# Reading an antibody interface, one mutant at a time

An arginine projects from a helix of the target, a helix-turn-helix transcriptional regulator from Leuconostoc, toward a cluster of acidic side chains on an antibody Fv. All structures and binding effects described here come from computation, not measurement.

Target sequence: MLDQTHYRQMTDEQLKQVTGGHQLPKNLLTLRTGAQLSRRALAEKLNVCTSTIARYEEGKRVPDVDLIIQMAALFNTTCDRMLK

Starting design: VH: QVQLVESGGGVVRPGRSLRLSCAASGFTFSDYIMNWVRQAPGKGLEWVAYINRNGRVIYYRDSVKGRFTISRDDSKNTLYLQMNSLRTEDTAVYYCARESGPGISLLESPYGMDVWGLGTTVTVSS VL: DIVMTQSPLSLSVTPGEPASISCRSSQSLGEGDGFIDLDWYLQKPGHSPQLLIYLVSKRFSGVPDRFSGSGSGTEYTLKISRVEAEDVGVYYCMQDPQDLSTFGQGTKLEIK

Predicted structure:
């Protein structure tokens, strides 16, 4: 089953997870390297700077909600799986 | 046929301006990152500028920052390079180049500049 | 800025013989995750550049398997196992770490 319904919309609870401790840096790194994408390649797919991907994976910056939804769509996963 | 055709080159005096155009055909232009690369007579390749698919991520080599502006008009399938305050060291053949678009799919795709135009010549001389 | 230095700057090869072109970066490429954005281009006489190799070692579509790339850290190599007449031209390495592309100065390959 495709997870499209999960990544199209974030709940208030998921939004609180984005602001208050989550595994996105590790999960993003795992998903990106598993898809055999360089940081530059992922940045180009998401229309951001490569340094922005580096900051996300290092935990120095948190993506906004729209970008988390795009990441989930790109990796064919859910926003919940991106955060947990 | 995938094709890029540059135009707008010419001979100008230092301090003047030129606008280069790059007409794209045979592919969905809005799906691709675009670059300008130049080559001075008898010299190697030199990257000039980069613009992403939605036009929001733009990079320039340091020597052209503040003088050159890259832009795109997806409705016309055209890439532009506005070159102001031209200097003799800007003399070169200017190529537009399509970078393989990473947003097409997660399937294997090249990350390099896979389609190049034939170039347009800019000569800046007194 | 990362400086890319190629050697040799000129290479003359008998057809059928191998050729090797080196590219050295002024600092280590990559971000420690195993991915290095280093490409190789060929500009044949009178033509626009064409992509040969990307991500250090991956051949672009239609590139013959006699071309191979390798390297890590600051040292990268393009090899041609058997040079053919159509391989004449100038070879460039290019890197793109951190959104600023830089070409090497080029290596001219000629047939003896």
């Amino acid at each position: 089953m495709l997870d499209q319904t999960h990544y199209r919309q974030m709940t208030d609870e998921q939004l609180k997870q984005v602001t208050g401790g989550h595994q996105l840096p590790k999960n993003l790194l795992t998903l990106r390297t598993g898809a055999q994408l360089s940081r530059r390649a992922l940045a180009e797919k998401l229309n951001v700077c490569t340094s922005t991907i580096a900051r996300y994976e290092e935990g120095k910056r948190v993506p906004d909600v729209d970008l988390i939804i795009q990441m989930a769509a790109l990796f064919n996963t859910t926003c919940d799986r991106m955060l947990k | 046929q995938v094709q890029l055709v540059e135009s707008g080159g010419g001979v100008v005096r230092p301090g003047r301006s030129l606008r280069l155009s790059c007409a794209a055909s045979g592919f969905t232009f809005s799906d691709y990152i675009m670059n300008w690369v130049r080559q001075a007579p008898g010299k190697g390749l030199e990257w000039v500028a980069y613009i992403n698919r939605n036009g929001r991520v733009i990079y320039y080599r340091d020597s052209v920052k503040g003088r050159f502006t890259i832009s795109r008009d997806d409705s016309k399938n055209t890439l532009y390079l506005q070159m102001n305050s031209l200097r003799t060291e800007d003399t070169a053949v200017y190529y537009c180049a399509r970078e393989s678009g990473p947003g097409i799919s997660l399937l294997e795709s090249p990350y390099g500049m896979d389609v190049w135009g034939l170039g347009t010549t800019v000569t800046v001389s007194s | 800025d990362i400086v890319m230095t190629q050697s040799p700057l000129s290479l003359s090869v008998t057809p059928g013989e191998p050729a090797s072109i080196s590219c050295r970066s002024s600092q280590s490429l990559g971000e420690g995750d195993g991915f290095i954005d280093l490409d190789w281009y060929l500009q044949k006489p009178g033509h626009s550049p064409q992509l040969l190799i990307y991500l250090v070692s991956k051949r672009f579509s239609g590139v013959p398997d006699r071309f191979s790339g390798s390297g890590s850290g600051t040292e990268y190599t393009l090899k041609i196992s058997r040079v053919e007449a159509e391989d004449v031209g100038v070879y460039y390495c290019m890197q793109d770490p951190q959104d600023l592309s830089t070409f090497g100065q080029g290596t001219k390959l000629e047939i003896k």

Numbering is sequential along each chain and follows no antibody scheme. Binder residues carry VH or VL, and unprefixed residues belong to the target. Each mutant is built on and compared with the incumbent, the best design so far.

## 1. VL D96A

VL Asp96, in CDR-L3, lies against the target's Arg40 and forms a salt bridge with it. How does the alanine mutant bind compared with the starting design?

Result: It is predicted to bind more tightly and becomes the incumbent. Alanine still touches Arg40. With VH Glu99 and VL Asp37 also beside that arginine, burying another carboxylate may cost more than its salt bridge repays.

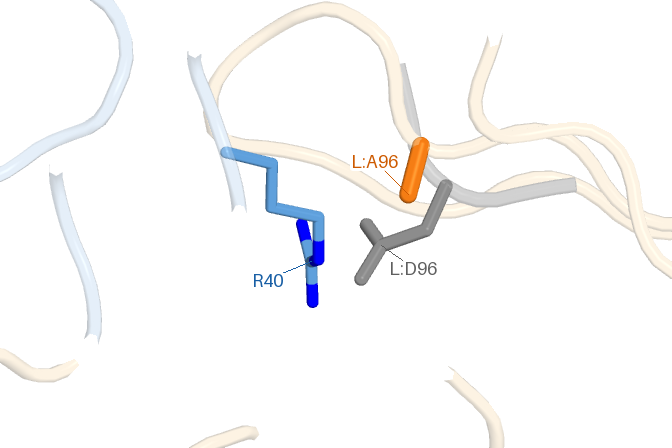
VL D96A beside Arg40, with the old side chain gray, the new one orange and the target blue. In every panel, a dashed line is a polar contact in that particular model; the description keeps to bonds found in a majority of the models.

## 2. VH E108A

VH Glu108, in CDR-H3, has no lasting contact with the target. How does alanine affect the binder?

Result: The mutant probably underperforms the incumbent and is dropped. No reliable bound arrangement emerges, so contacts cannot explain the loss.

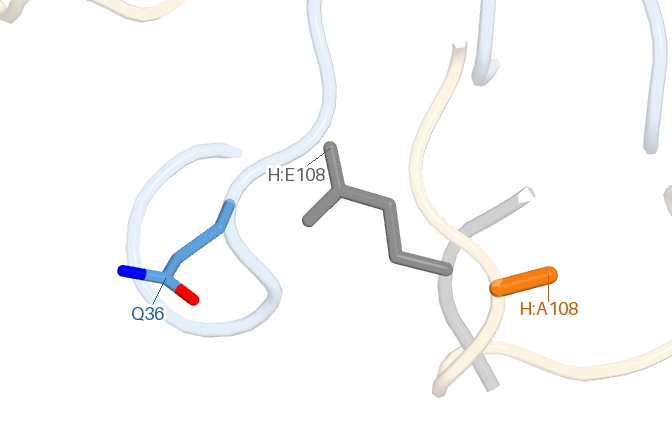
VH E108A, shown with Gln36.

## 3. VH N54Q / VL A96D

VH Asn54, in CDR-H2, grazes Asn47, while VL Ala96 rests against Arg40. Does this pair of mutations weaken binding?

Result: Yes, predicted binding weakens, and neither is kept. The complex cannot be modelled with confidence. Mutant 1 casts suspicion on the restored aspartate, but the glutamine may also contribute.

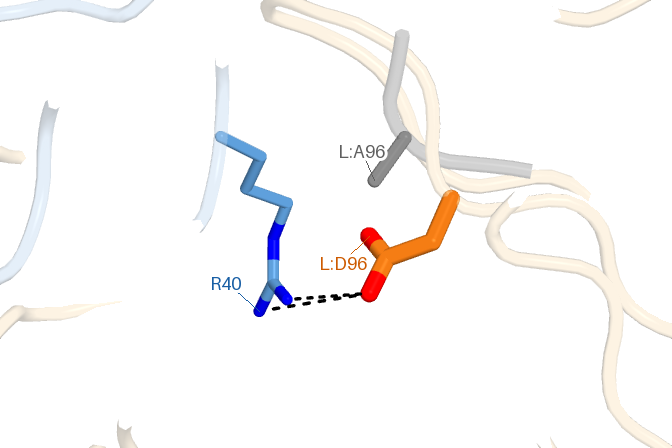
VL A96D beside Arg40.

## 4. VL G34P

VL Gly34, in CDR-L1, makes no consistent target contact. True or false: proline here would outperform the incumbent.

Result: True, by prediction, and the mutation is kept. Proline meets Thr33, and Arg40 gains contact with VH Tyr50 and a hydrogen bond to the VL Ala96 backbone. VL Glu31 releases Arg39, and VL Asp33 leaves Thr33. The ring plausibly stiffens the loop while adding nonpolar surface.

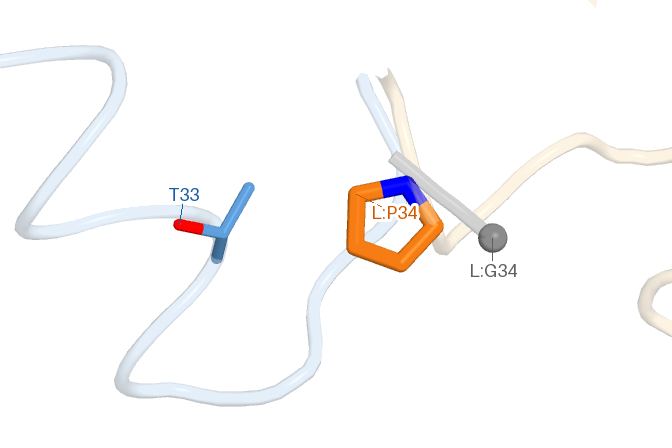
VL G34P beside Thr33.

## 5. VH V57K

VH Val57, in CDR-H2, sits against Val48 and Cys49 in a target loop. Is lysine an improvement?

Result: No, it is a computed regression, so valine stays. Lysine touches Val48 and hydrogen-bonds to its backbone but loses Cys49, while VH Arg53 and VH Tyr59 lose bonds to the target backbone. A long, charged chain seems ill suited to this nonpolar patch.

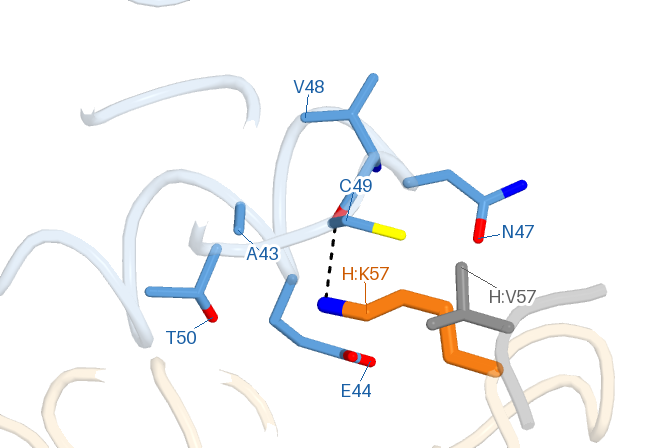
VH V57K with Asn47, Val48, Cys49 and their neighbours.

## 6. VH Y59G

VH Tyr59, in CDR-H2, leans on Cys49 and hydrogen-bonds to the Thr50 backbone. Does binding go down with glycine?

Result: Yes, modelled binding falls, and tyrosine stays. Both contacts vanish, and a new salt bridge from VH Arg53 to Glu44 apparently cannot make up for the missing ring and hydroxyl.

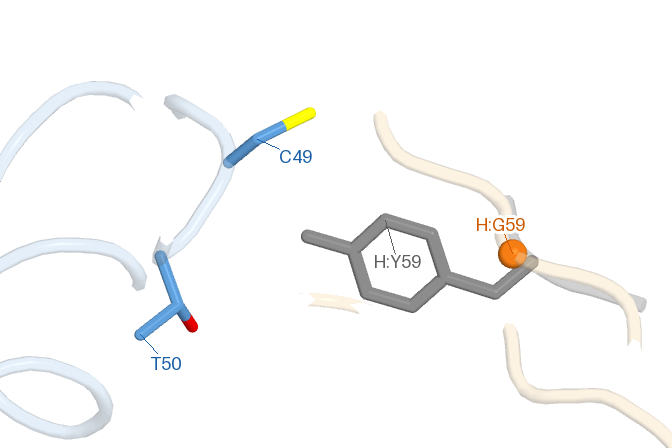
VH Y59G beside Cys49 and Thr50.

## 7. VH V57P

Proline replaces VH Val57 against Val48 and Cys49. How does this mutant bind?

Result: It is expected to bind more weakly than the incumbent and is set aside. Proline only brushes Asn47, Val48 and Cys49, and VH Tyr59 loses its bond to Thr50. The constrained backbone may spoil the local fit.

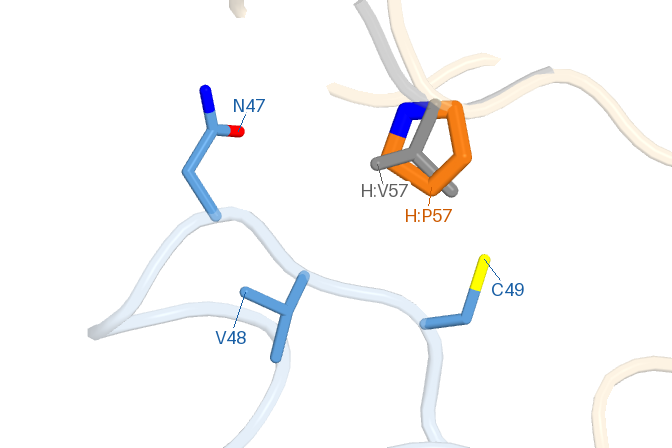
VH V57P with Asn47, Val48 and Cys49.

## 8. VH V57A

Alanine shortens the VH Val57 side chain that covers Val48 and Cys49. What is the effect?

Result: The mutant probably underperforms by a wide margin, and the incumbent stands. There is no dependable model of its complex, though a lone methyl group may be too small to cover the patch.

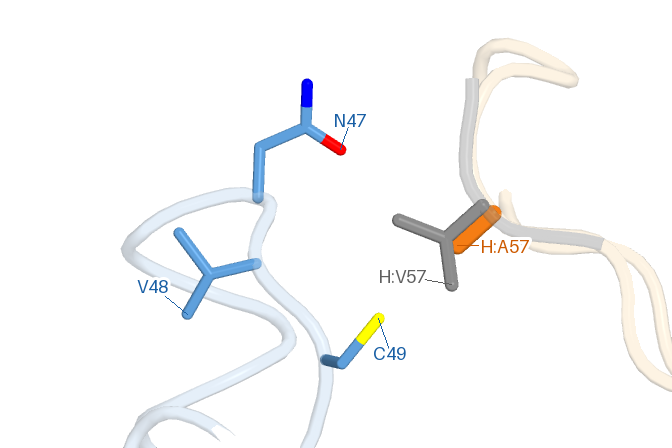
VH V57A with Asn47, Val48 and Cys49.

## 9. VH N54Y

VH Asn54 only just reaches Asn47. Does tyrosine weaken binding?

Result: No, predicted binding looks about the same, and asparagine stays. Tyrosine settles against Asn47 and VH Arg56 bonds to that residue's backbone, but VH Arg53 loses its bond to the Glu44 backbone. These changes may cancel.

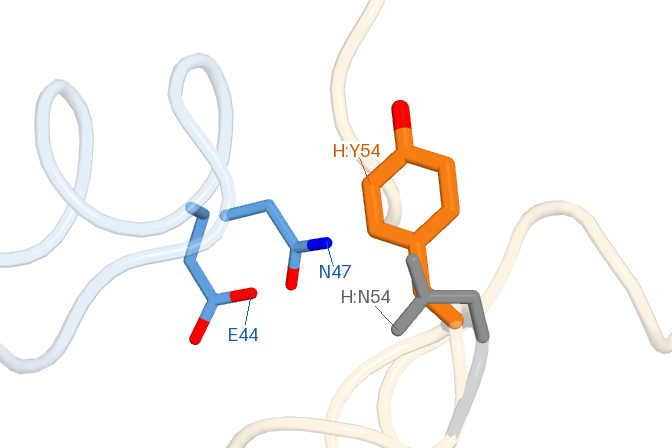
VH N54Y with Glu44 and Asn47.

## 10. VH I33A / VL F35V

VH Ile33, in CDR-H1, presses on Glu44, and VL Phe35, in CDR-L1, spans Thr33, Gln36, Leu37 and Ser38. True or false: shrinking both would outperform the incumbent.

Result: True in the prediction, and both mutations carry forward. VL Val35 keeps the same partners, VH Ala33 skims Glu44, and VH Arg53 gains a bond to the Lys45 backbone. Less nonpolar bulk beside charged Glu44 may help, but this mutant alone cannot assign credit.

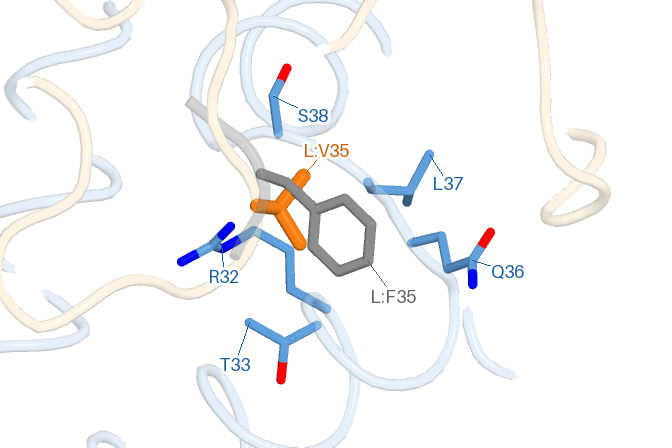
VL F35V with Arg32, Thr33, Gln36, Leu37 and Ser38.

## 11. VL P97Y

VL Pro97, in CDR-L3, lightly touches Thr50. Does tyrosine improve binding?

Result: Yes, it gives a predicted improvement and a new incumbent. Tyrosine merely grazes Arg39 and Thr50, but nearby VL Asp99 now fits against Ser51. The benefit may come from letting the loop resettle.

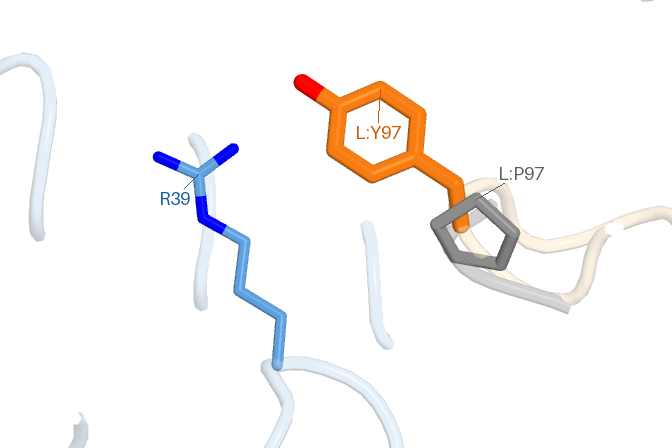
VL P97Y beside Arg39.

## 12. VL V35F

VL Val35 lies across Thr33, Gln36, Leu37 and Ser38. Does binding drop when phenylalanine returns?

Result: No, computed binding stays about level, and valine is retained. Both side chains reach the same residues. Their near tie suggests that VH I33A supplies the gain in mutant 10, although the background now differs at VL 97.

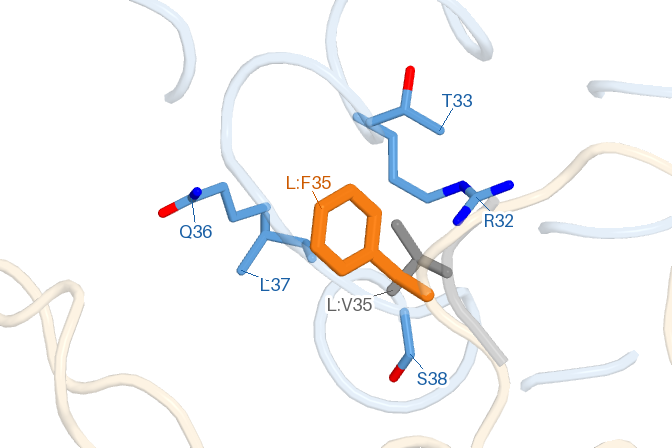
VL V35F with Arg32, Thr33, Gln36, Leu37 and Ser38.

## 13. VL D99V

VL Asp99, in CDR-L3, hydrogen-bonds to the backbones of Thr50 and Ser51 and to the Ser51 side chain. How does the valine mutant bind?

Result: It is predicted to bind far more weakly and is discarded. Valine loses those bonds and scarcely reaches Arg40 and Thr50. A carboxylate likely suits the backbone amides exposed near the start of this target helix, which a hydrocarbon cannot satisfy.

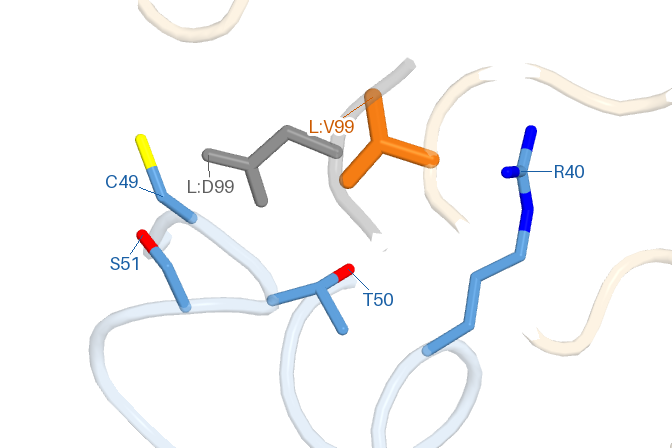
VL D99V with Arg40, Cys49, Thr50 and Ser51.

## 14. VL Y97A

VL Tyr97 makes glancing contact with Arg39 and Thr50. How does alanine affect the binder?

Result: The mutant probably matches the incumbent, which keeps its tyrosine. Alanine brushes only Thr50. Since the aromatic ring appears dispensable, the gain in mutant 11 more likely reflects removing proline.

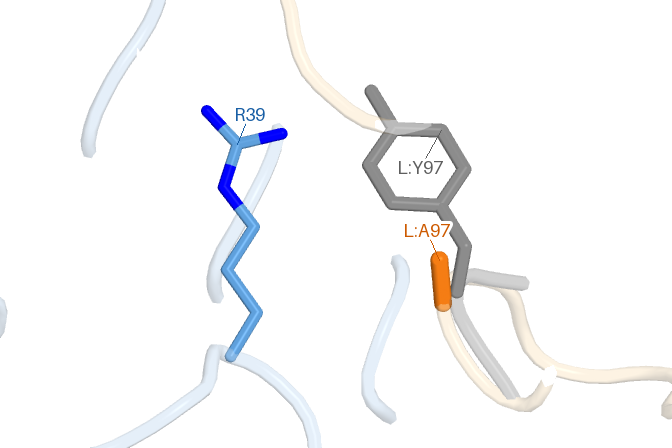
VL Y97A, shown with Arg39.

## 15. VH V57I

VH Val57 still rests on Val48 and Cys49. Is isoleucine an improvement?

Result: No, modelled binding is neither clearly better nor worse, so valine remains. Isoleucine keeps both contacts and adds Asn47. Like valine, it branches at the beta carbon, which may preserve the fit.

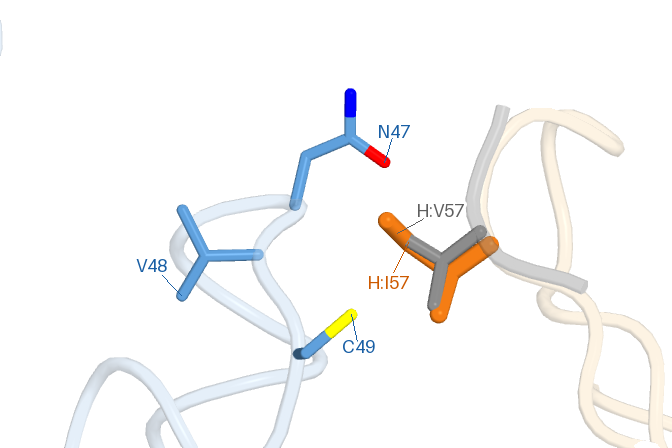
VH V57I with Asn47, Val48 and Cys49.

## 16. VH V57L

Leucine takes the place of VH Val57 against Val48 and Cys49. Does binding decline?

Result: Yes, predicted binding declines, and the incumbent stands. Leucine reaches both residues, but VH Tyr50 loses its bond to Glu44 and VL Asp99 sits less closely against Ser51. Taken together, the substitutions here suggest that beta branching matters as well as hydrophobicity.

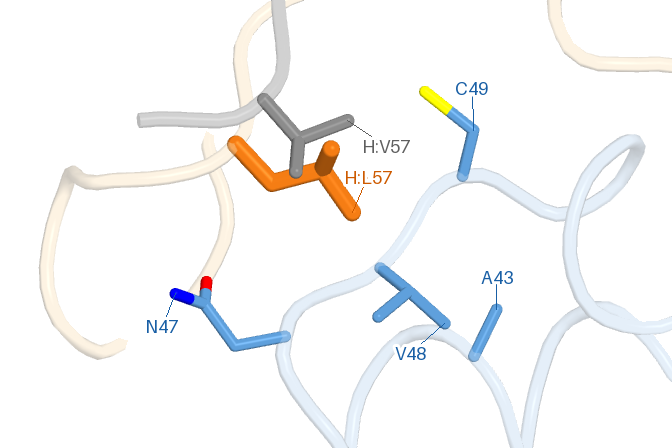
VH V57L with Ala43, Asn47, Val48 and Cys49.

## What this target wants from a binder

The best design overall is mutant 11, carrying VH I33A and VL G34P/F35V/D96A/P97Y. It is predicted to bind far better than the start, with moderate confidence in the modelled interface.

Final design: VH: QVQLVESGGGVVRPGRSLRLSCAASGFTFSDYAMNWVRQAPGKGLEWVAYINRNGRVIYYRDSVKGRFTISRDDSKNTLYLQMNSLRTEDTAVYYCARESGPGISLLESPYGMDVWGLGTTVTVSS VL: DIVMTQSPLSLSVTPGEPASISCRSSQSLGEGDPVIDLDWYLQKPGHSPQLLIYLVSKRFSGVPDRFSGSGSGTEYTLKISRVEAEDVGVYYCMQAYQDLSTFGQGTKLEIK

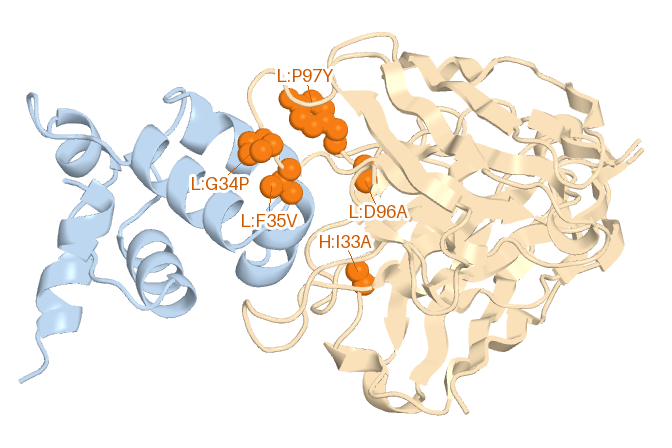
The final complex, with the target pale blue, the binder pale orange and side chains that differ from the start as orange spheres.

The predictions favor a precise grip on the stretch from Val48 to Ser51. This means valine or isoleucine at VH 57, tyrosine at VH 59 to meet Cys49 and the Thr50 backbone, and aspartate at VL 99 to hydrogen-bond with Thr50 and Ser51.

Around Arg40, where VH Glu99 already supplies a salt bridge, they favor small, neutral alanine at VL 96. They also favor proline at VL 34 against Thr33 and, probably, a small residue at VH 33 beside Glu44. VL 35 accepts valine or phenylalanine, VL 97 tyrosine or alanine, and VH 54 asparagine or tyrosine.

The predictions argue most strongly against alanine at VH 57 and valine at VL 99. They also disfavor lysine, proline or leucine at VH 57, glycine at VH 59, aspartate at VL 96 and proline at VL 97, as well as trimming VH Glu108 to alanine, even though it has no steady partner on the target.